# A nanobody interface on the divalent-cation tolerance protein CutA

A tryptophan on a β-strand, close to a tyrosine, is the most distinctive residue of this site on CutA, a divalent-cation tolerance protein from Paracoccaceae. Acidic side chains lie nearby, and the site extends across a loop to a largely nonpolar helical patch. All structures described here, and every gain, loss or neutral effect, are computational estimates rather than measurements.

Target sequence: MILRLLTYLSSPEAARALATALLDARLIACANIGPAVESHYTWDGARQVDAETQLWLKTRTDLRDRVMAEITRLHPYEVPLIAADEIDVNADYAAWVSDQTR

Starting nanobody (VHH): EVQLQASGGGFVQPGGSLRLSCAASGAISKIYAMGWFRQAPGKEREFVSAIEVILGETHYYADSVKGRFTISRDNSKNTVYLQMNSLRAEDTATYYCAWVRRRFPNHYYTYWGQGTQVTVSS

In silico complex, binder last:
Amino acid sequence: MILRLLTYLSSPEAARALATALLDARLIACANIGPAVESHYTWDGARQVDAETQLWLKTRTDLRDRVMAEITRLHPYEVPLIAADEIDVNADYAAWVSDQTR
Amino acid sequence: EVQLQASGGGFVQPGGSLRLSCAASGAISKIYAMGWFRQAPGKEREFVSAIEVILGETHYYADSVKGRFTISRDNSKNTVYLQMNSLRAEDTATYYCAWVRRRFPNHYYTYWGQGTQVTVSS
């Protein structure tokens, strides 16, 4: 069982910067950057379409609060999505995630 | 609400130097960027310099001020400075500081300070 997190950023460059900061702090084991997506939503009564970059992160389940707080602190948006779910993975991968986030 | 206080303007001879300060107070939340704009009489407000503070710092300068002006901020991150060297008559303007929050991908809110006058003349 590991934790997977999802957030979106305005560019691949921003996603790389966030991923690098989290990897350097050993708060995540892996970041998957991509793909570019279209984000459709309403803001102040007007329909919007923005390009965003998807970012998936993998870490230990017990780091949830620390990782979410750090993403919140570093994220360029005031209102980012930071979603988390626990996922079952192969044992070797879970062990590797634990080793990388020591 | 963020409140911005700009200071440091004045009269200076061509070739002289001034240092502008902009102090932020009030309800300060996450900052995307901070910087300086200027407006001469009868002209539109124009960009001078900015620090983008997302995931590090990036410094930007208008072409007209590159090499003469330096933007910086203090470690408290509540004050931004503009060091203006080699001043020219064309730099005469009211200088405004700006403090930018980024709410969502393309949604920004800008706080403006009161202007500080810079006059460059012999």

Numbering is sequential along each chain and follows no antibody scheme. In the starting model, the binder's CDR3 lies against target Tyr41 and Trp43 and pairs its backbone with target Glu78 and Val79. CDR1 reaches the same loop, while Leu55 of CDR2 rests on the helical patch. Each variant carries binder mutations made on the baseline, the best design so far, and is compared with it.

## The aromatic strands and the Glu78 loop

In simulations of the complex, the I28T, F104Y, P105A variant is predicted to bind more favorably than the starting design and becomes the baseline. Binder Tyr104 keeps the phenylalanine's packing on target Tyr41 and Trp43, adds Tyr77, and hydrogen-bonds to Glu52. Ala105 only grazes the target, whereas proline packed against Asp50, Glu52 and Tyr77. Position 28 makes no steady contact either way. The new hydroxyl is a plausible contributor, but this variant cannot separate the three mutations.

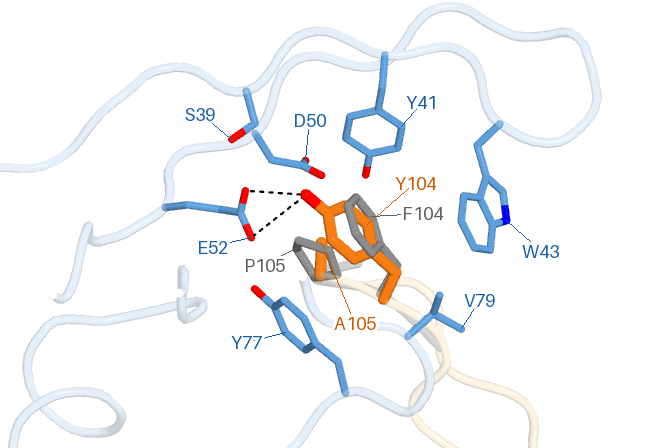
F104Y and P105A near target Tyr41, Trp43, Glu52 and Tyr77, with old side chains in gray, new ones in orange and target residues in blue. Dashes in these pictures mark polar contacts in a single prediction; a bond that most other predictions lack is treated as absent in the text.

R101K, Y104W and Y109D together appear to compromise predicted binding severely. No reliable pose emerges, so only the former contacts are known: binder Arg101 forms a salt bridge with target Glu78, Tyr104 joins the aromatic patch to Glu52, and Tyr109 hydrogen-bonds to target Trp43. Any of these could be disrupted.

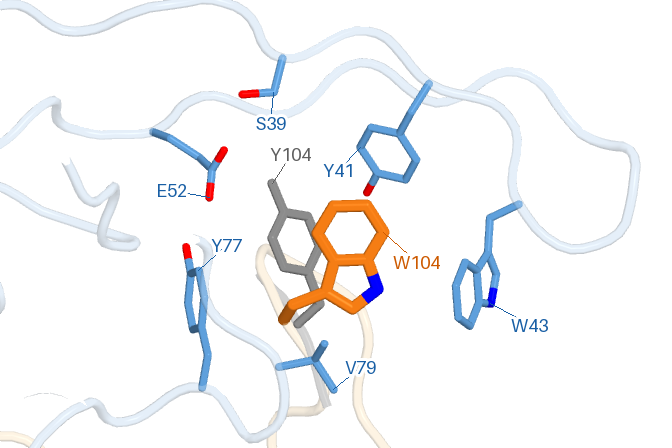
Y104W beside target Tyr41, Trp43, Glu52 and Tyr77.

Modeled alone, S29D greatly impairs predicted binding. Binder Ser29 hydrogen-bonds to target Glu78, whereas aspartate makes no steady contact. Replacing a hydrogen-bond donor with a carboxylate beside another carboxylate probably adds repulsion to the loss of the bond.

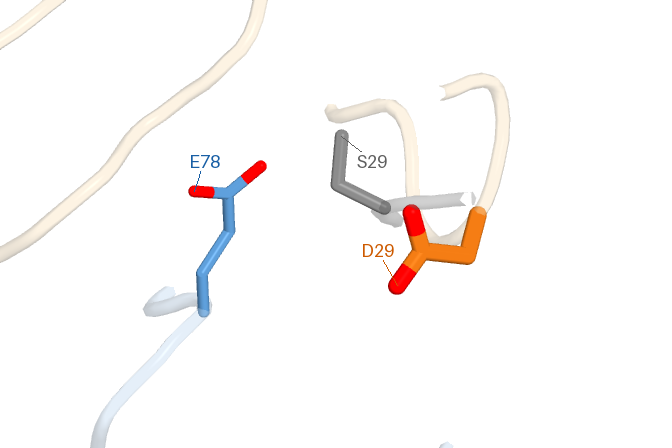
S29D next to target Glu78.

For R102M, the predicted effect is strongly unfavorable. Methionine retains the arginine's packing on target Pro76 and Tyr77 and its backbone bond to Glu78, but cannot reproduce the hydrogen bond to target Ser10. Binder Tyr104 also loses its bond to target Glu52. A long nonpolar chain seems insufficient here without the arginine's polar tip.

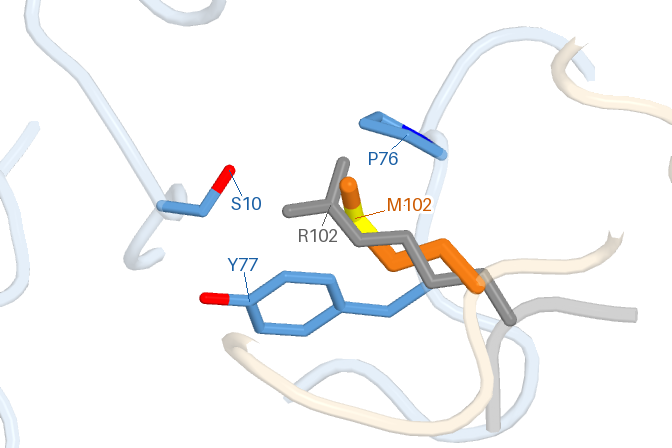
R102M among target Ser10, Pro76 and Tyr77.

## CDR1 and the tip of CDR3

The K30R variant is predicted to bind about as favorably as the baseline and is not retained. Both side chains donate hydrogen bonds to the target backbone at Thr72, His75 and Tyr77. Arginine adds Arg73 but gives up packing on Glu78, suggesting that either cation suits these backbone carbonyls.

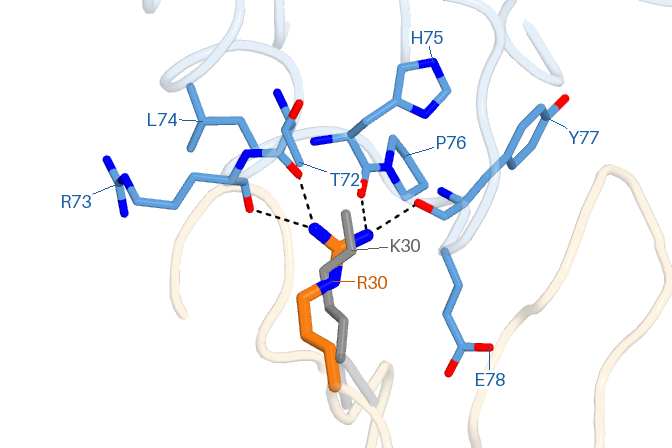
K30R along the target segment from Thr72 to Glu78.

Y104F appears to weaken predicted binding. The ring still contacts target Tyr41, Trp43 and Tyr77, but the hydrogen bond to Glu52 disappears. Binder residues 105 and 106 gain packing on target Asp50, while binder Tyr32 and Arg102 lose theirs on target Pro76. Because only the hydroxyl is removed, this variant supports a role for it in the earlier gain.

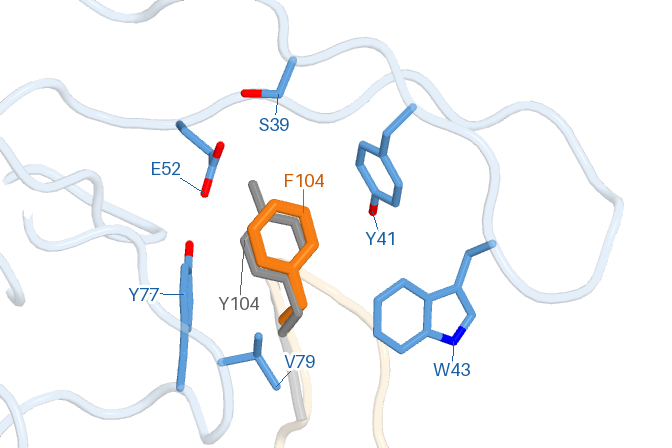
Y104F near target Tyr41, Trp43, Glu52 and Tyr77.

When A105F is modeled, binding appears heavily impaired. Phenylalanine packs on target Tyr41, which alanine scarcely reaches, and binder Asn106 finds new contacts at target Ser10 and Ala51. However, binder Tyr32 and Ile54 leave target Pro76, and Leu55 leaves target Ala17. In this baseline, the ring may be accommodated by a shift that loosens CDR1 and CDR2.

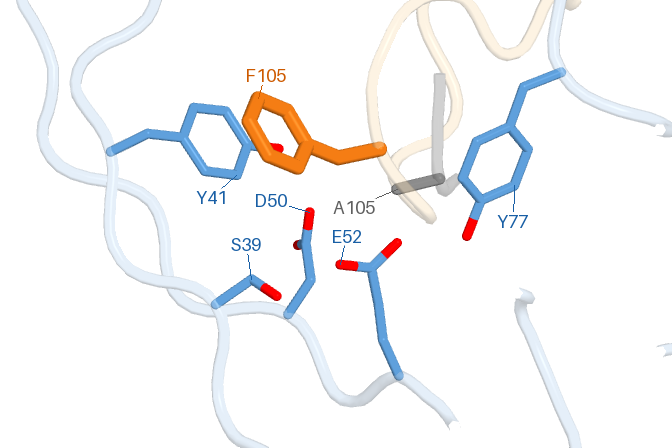
A105F near target Tyr41, Asp50, Glu52 and Tyr77.

For K30R, I54K and R103V combined, the computed effect is favorable, and this variant becomes the baseline. Binder Arg30 now forms a salt bridge with target Glu78 in place of the lysine's backbone bonds. Lys54 preserves the isoleucine's packing on target Pro76 and adds a hydrogen bond to the backbone of Arg73. Val103 keeps the contact with target Trp43 and the backbone pairing with Glu78 and Val79, but loses packing on Val79 and the arginine's salt bridge to Glu78. That bridge thus passes from CDR3 to CDR1. K30R alone is neutral, so the gain presumably involves the other mutations or their combination.

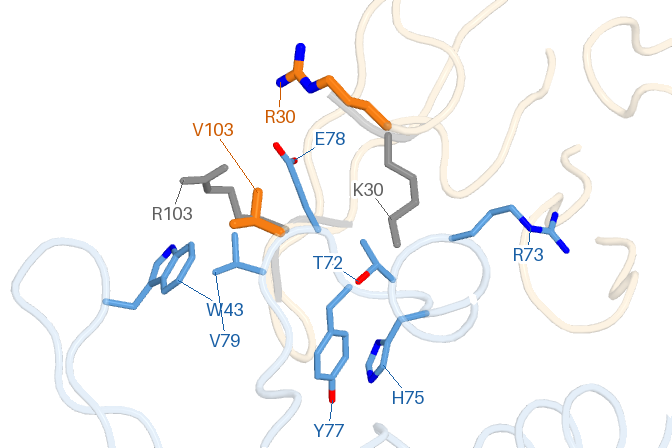
R103V and K30R with target Trp43, Glu78, Val79 and neighboring residues.

In the simulated complex, the Y104F, A105M, N106D variant is predicted to bind less favorably than the baseline. Binder Met105 adds packing on target Tyr41, Asp50 and Glu52, but position 104 again loses its bond to Glu52. Binder Asn106 brushes target Asp50, whereas the like-charged Asp106 makes no steady contact. The result agrees with Y104F alone, although the other mutations may contribute.

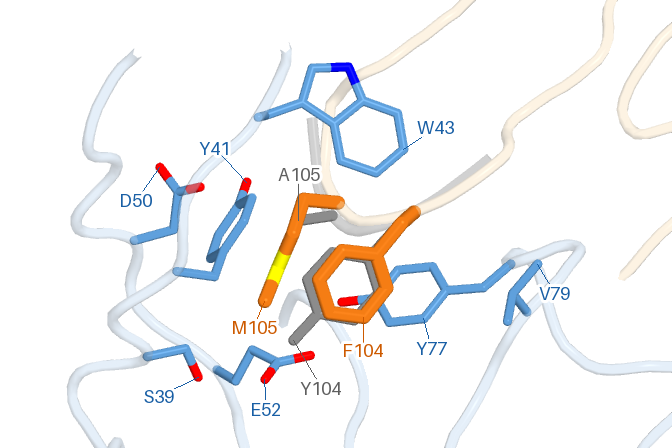
Y104F and A105M near target Tyr41, Trp43, Asp50 and Glu52.

## From CDR3 to the helical patch

R102S appears to compromise predicted binding sharply. Serine retains only the backbone bond to target Glu78, losing Ser10, Pro76 and Tyr77. The binder's Arg30 salt bridge also goes, as do the hydrogen bonds from His107 and Tyr109 to target Trp43. Together with R102M, this suggests that arginine supplies both reach and polarity, and helps seat the surrounding interface.

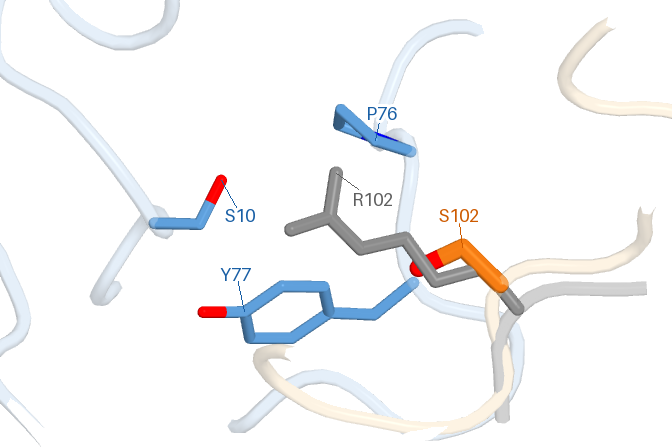
R102S among target Ser10, Pro76 and Tyr77.

Modeled together, L55R, R102K and H107W appear to impair binding severely, and no trustworthy pose results. In the baseline, binder Leu55 covers target Ala14, Ala17, Leu18, Leu74 and Pro76, a poor environment for a charge. Arg102 bonds to target Ser10, while His107 hydrogen-bonds to target Tyr41 and Trp43 and packs on Gln48. With all three altered, no single cause can be assigned.

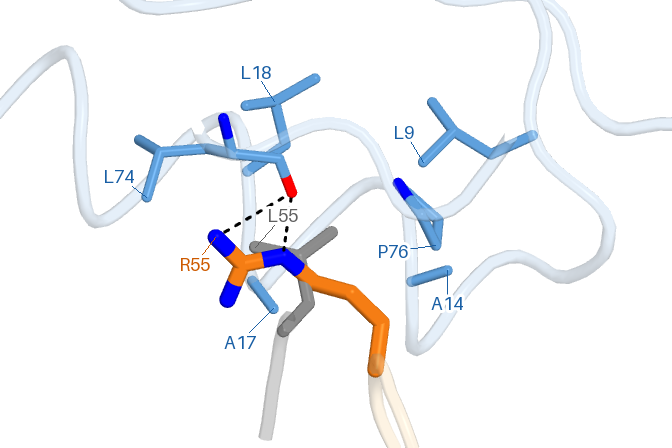
L55R facing target Ala14, Ala17, Leu18, Leu74 and Pro76.

For K54W, L55M and H107V, the predicted effect is unfavorable. Binder Trp54 keeps target Pro76, reaches Ala14 and bonds to the backbone of Leu74 instead of Arg73, while Met55 loses Ala14 and Pro76. Val107 still packs on target Tyr41 and Trp43 but lacks the histidine's hydrogen bonds and its Gln48 contact. Binder Arg30 trades its salt bridge for backbone bonds. The added bulk apparently fails to offset these losses.

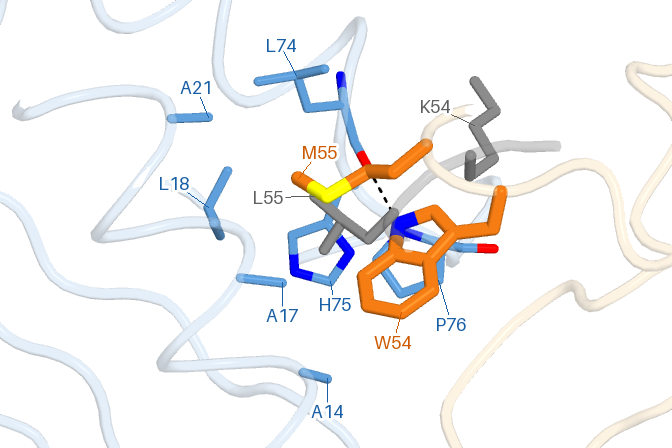
L55M and K54W against target Ala14, Ala17, Leu18, Leu74 and Pro76.

In simulations, the L55V, V103N, A105G variant is predicted to bind far less favorably than the baseline, and its placement is unresolved. Valine may be too short to cover the helical patch as binder Leu55 does, asparagine puts a polar group where Val103 meets target Trp43, and glycine could loosen CDR3. These explanations remain untested individually.

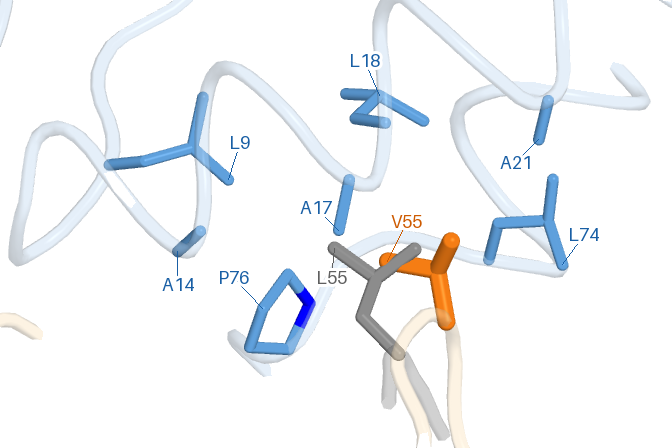
L55V facing target Ala14, Ala17, Leu18 and Leu74.

## The margins of CDR3 and CDR2

A105F, made on the current baseline, appears neutral for predicted binding and is not retained. The ring now packs on target Ser10, Asp50, Ala51 and Glu52, without the earlier losses in CDR1 and CDR2. The baselines differ at binder positions 30, 54 and 103, so tolerance of bulk at 105 seems to depend on the rest of the interface.

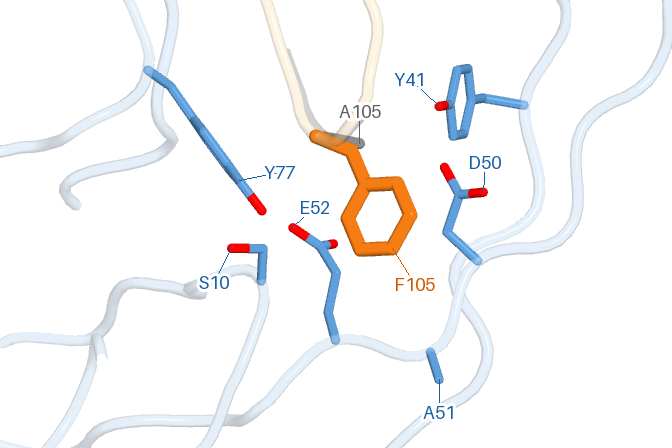
A105F near target Ser10, Asp50, Ala51 and Glu52.

N106H leaves modeled binding essentially unaffected, and the baseline stands. Histidine hydrogen-bonds to target Gln48 and Asp50, whereas asparagine only skims Asp50. Binder Leu55 meanwhile loses target Leu74. The new polar bonds may do little more than replace bonds to water.

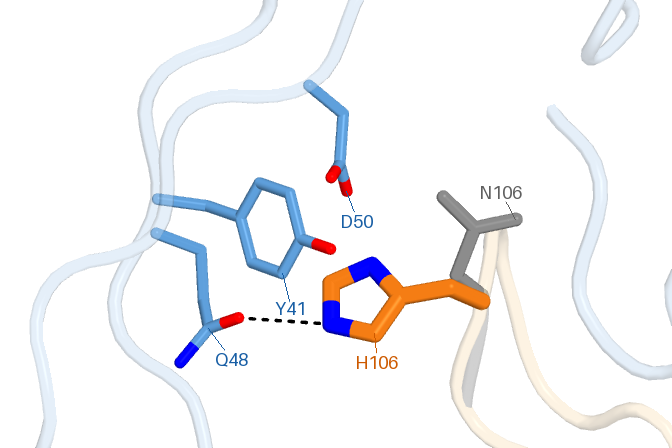
N106H beside target Tyr41, Gln48 and Asp50.

For G56I, the computed effect is favorable, and the mutation joins the baseline. Glycine makes no steady contact, whereas binder Ile56 packs on target Glu13, Ala14 and Ala17. Although Leu55 loses target Leu74, the branched side chain probably buries more of the helix, whose small alanines allow a close approach.

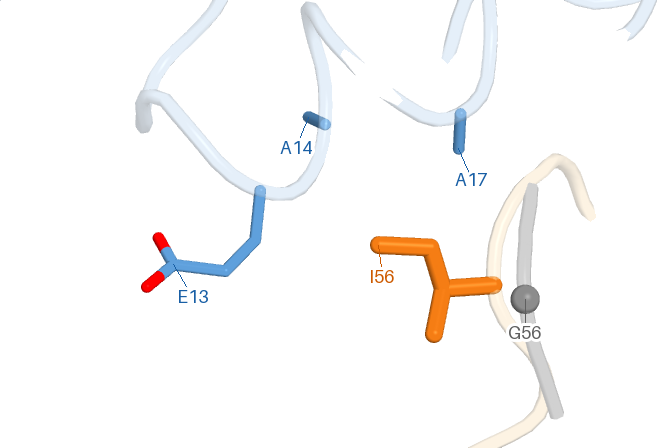
G56I against target Glu13, Ala14 and Ala17.

## Around binder position 104

The R30K, Y32F, Y104D variant is predicted to bind far less favorably than the baseline and yields no dependable pose. Before mutation, binder Arg30 pairs with target Glu78, Tyr32 rests on target Pro76, and Tyr104 spans the aromatic patch. Lysine at 30 was tolerated earlier, so suspicion falls mainly on Asp104, which removes the ring and puts negative charge near target Glu52, though it is not isolated here.

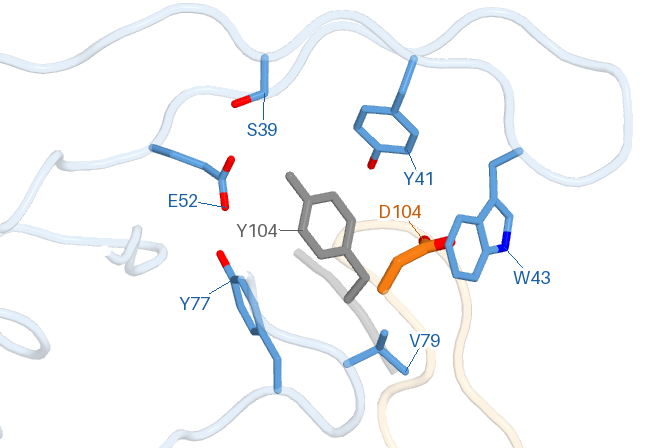
Y104D near target Tyr41, Trp43, Glu52 and Tyr77, with the variant laid onto the earlier design's pose.

Y104V appears to compromise predicted binding substantially. Valine touches target Tyr41, Trp43 and Val79 but loses Tyr77 and the bond to Glu52, while binder Arg102 loses packing on target Pro76. New packing by binder Arg101, Asn106 and Tyr109 does not compensate. The penalty exceeds that seen for Y104F on an earlier baseline, suggesting that both ring and hydroxyl matter.

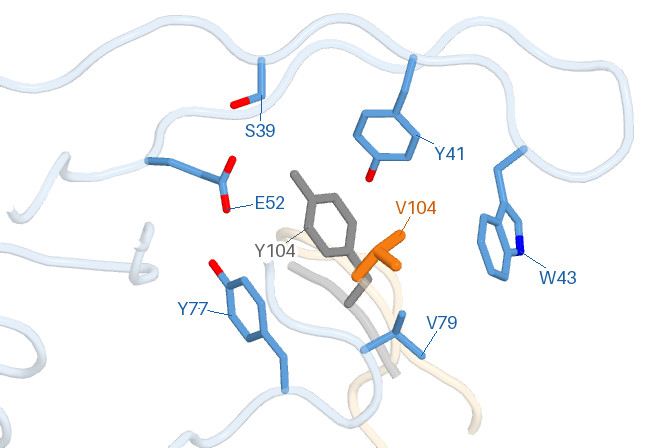
Y104V near target Tyr41, Trp43, Tyr77 and Val79.

## The complete interface

The best design carries I28T, K30R, I54K, G56I, R103V, F104Y and P105A. It is predicted to bind far more favorably than the starting nanobody, with moderate confidence in the modeled interface.

Final sequence: EVQLQASGGGFVQPGGSLRLSCAASGATSRIYAMGWFRQAPGKEREFVSAIEVKLIETHYYADSVKGRFTISRDNSKNTVYLQMNSLRAEDTATYYCAWVRRVYANHYYTYWGQGTQVTVSS

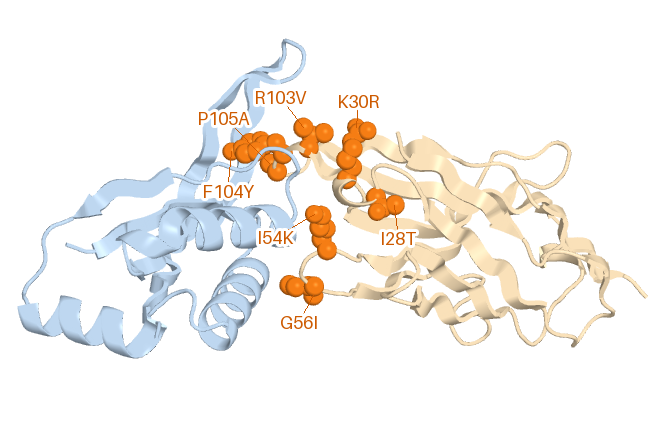
The final complex, with the target in pale blue, the binder in pale orange and side chains that differ from the start as orange spheres.

The predictions favor a CDR3 that pairs its backbone with target Glu78 and Val79 while presenting two particular side chains. Binder position 102 needs an arginine's length and polar tip to cover target Pro76 and Tyr77 and bond to Ser10. Position 104 needs a tyrosine's ring for target Tyr41, Trp43 and Tyr77, and its hydroxyl for Glu52. Binder Val103, His107 and Tyr109 complete the contacts around target Trp43, although none is varied alone.

Elsewhere, the models favor cations near target Glu78, supplied by binder Arg30 and Arg101, and nonpolar side chains on the helical patch, supplied by Leu55 and Ile56. They disfavor an acid at binder position 29 and the removal of hydrogen-bonding groups at 102 or 104. Extra contacts at 105 and 106 bring no predicted gain, and bulk at 105 can be costly.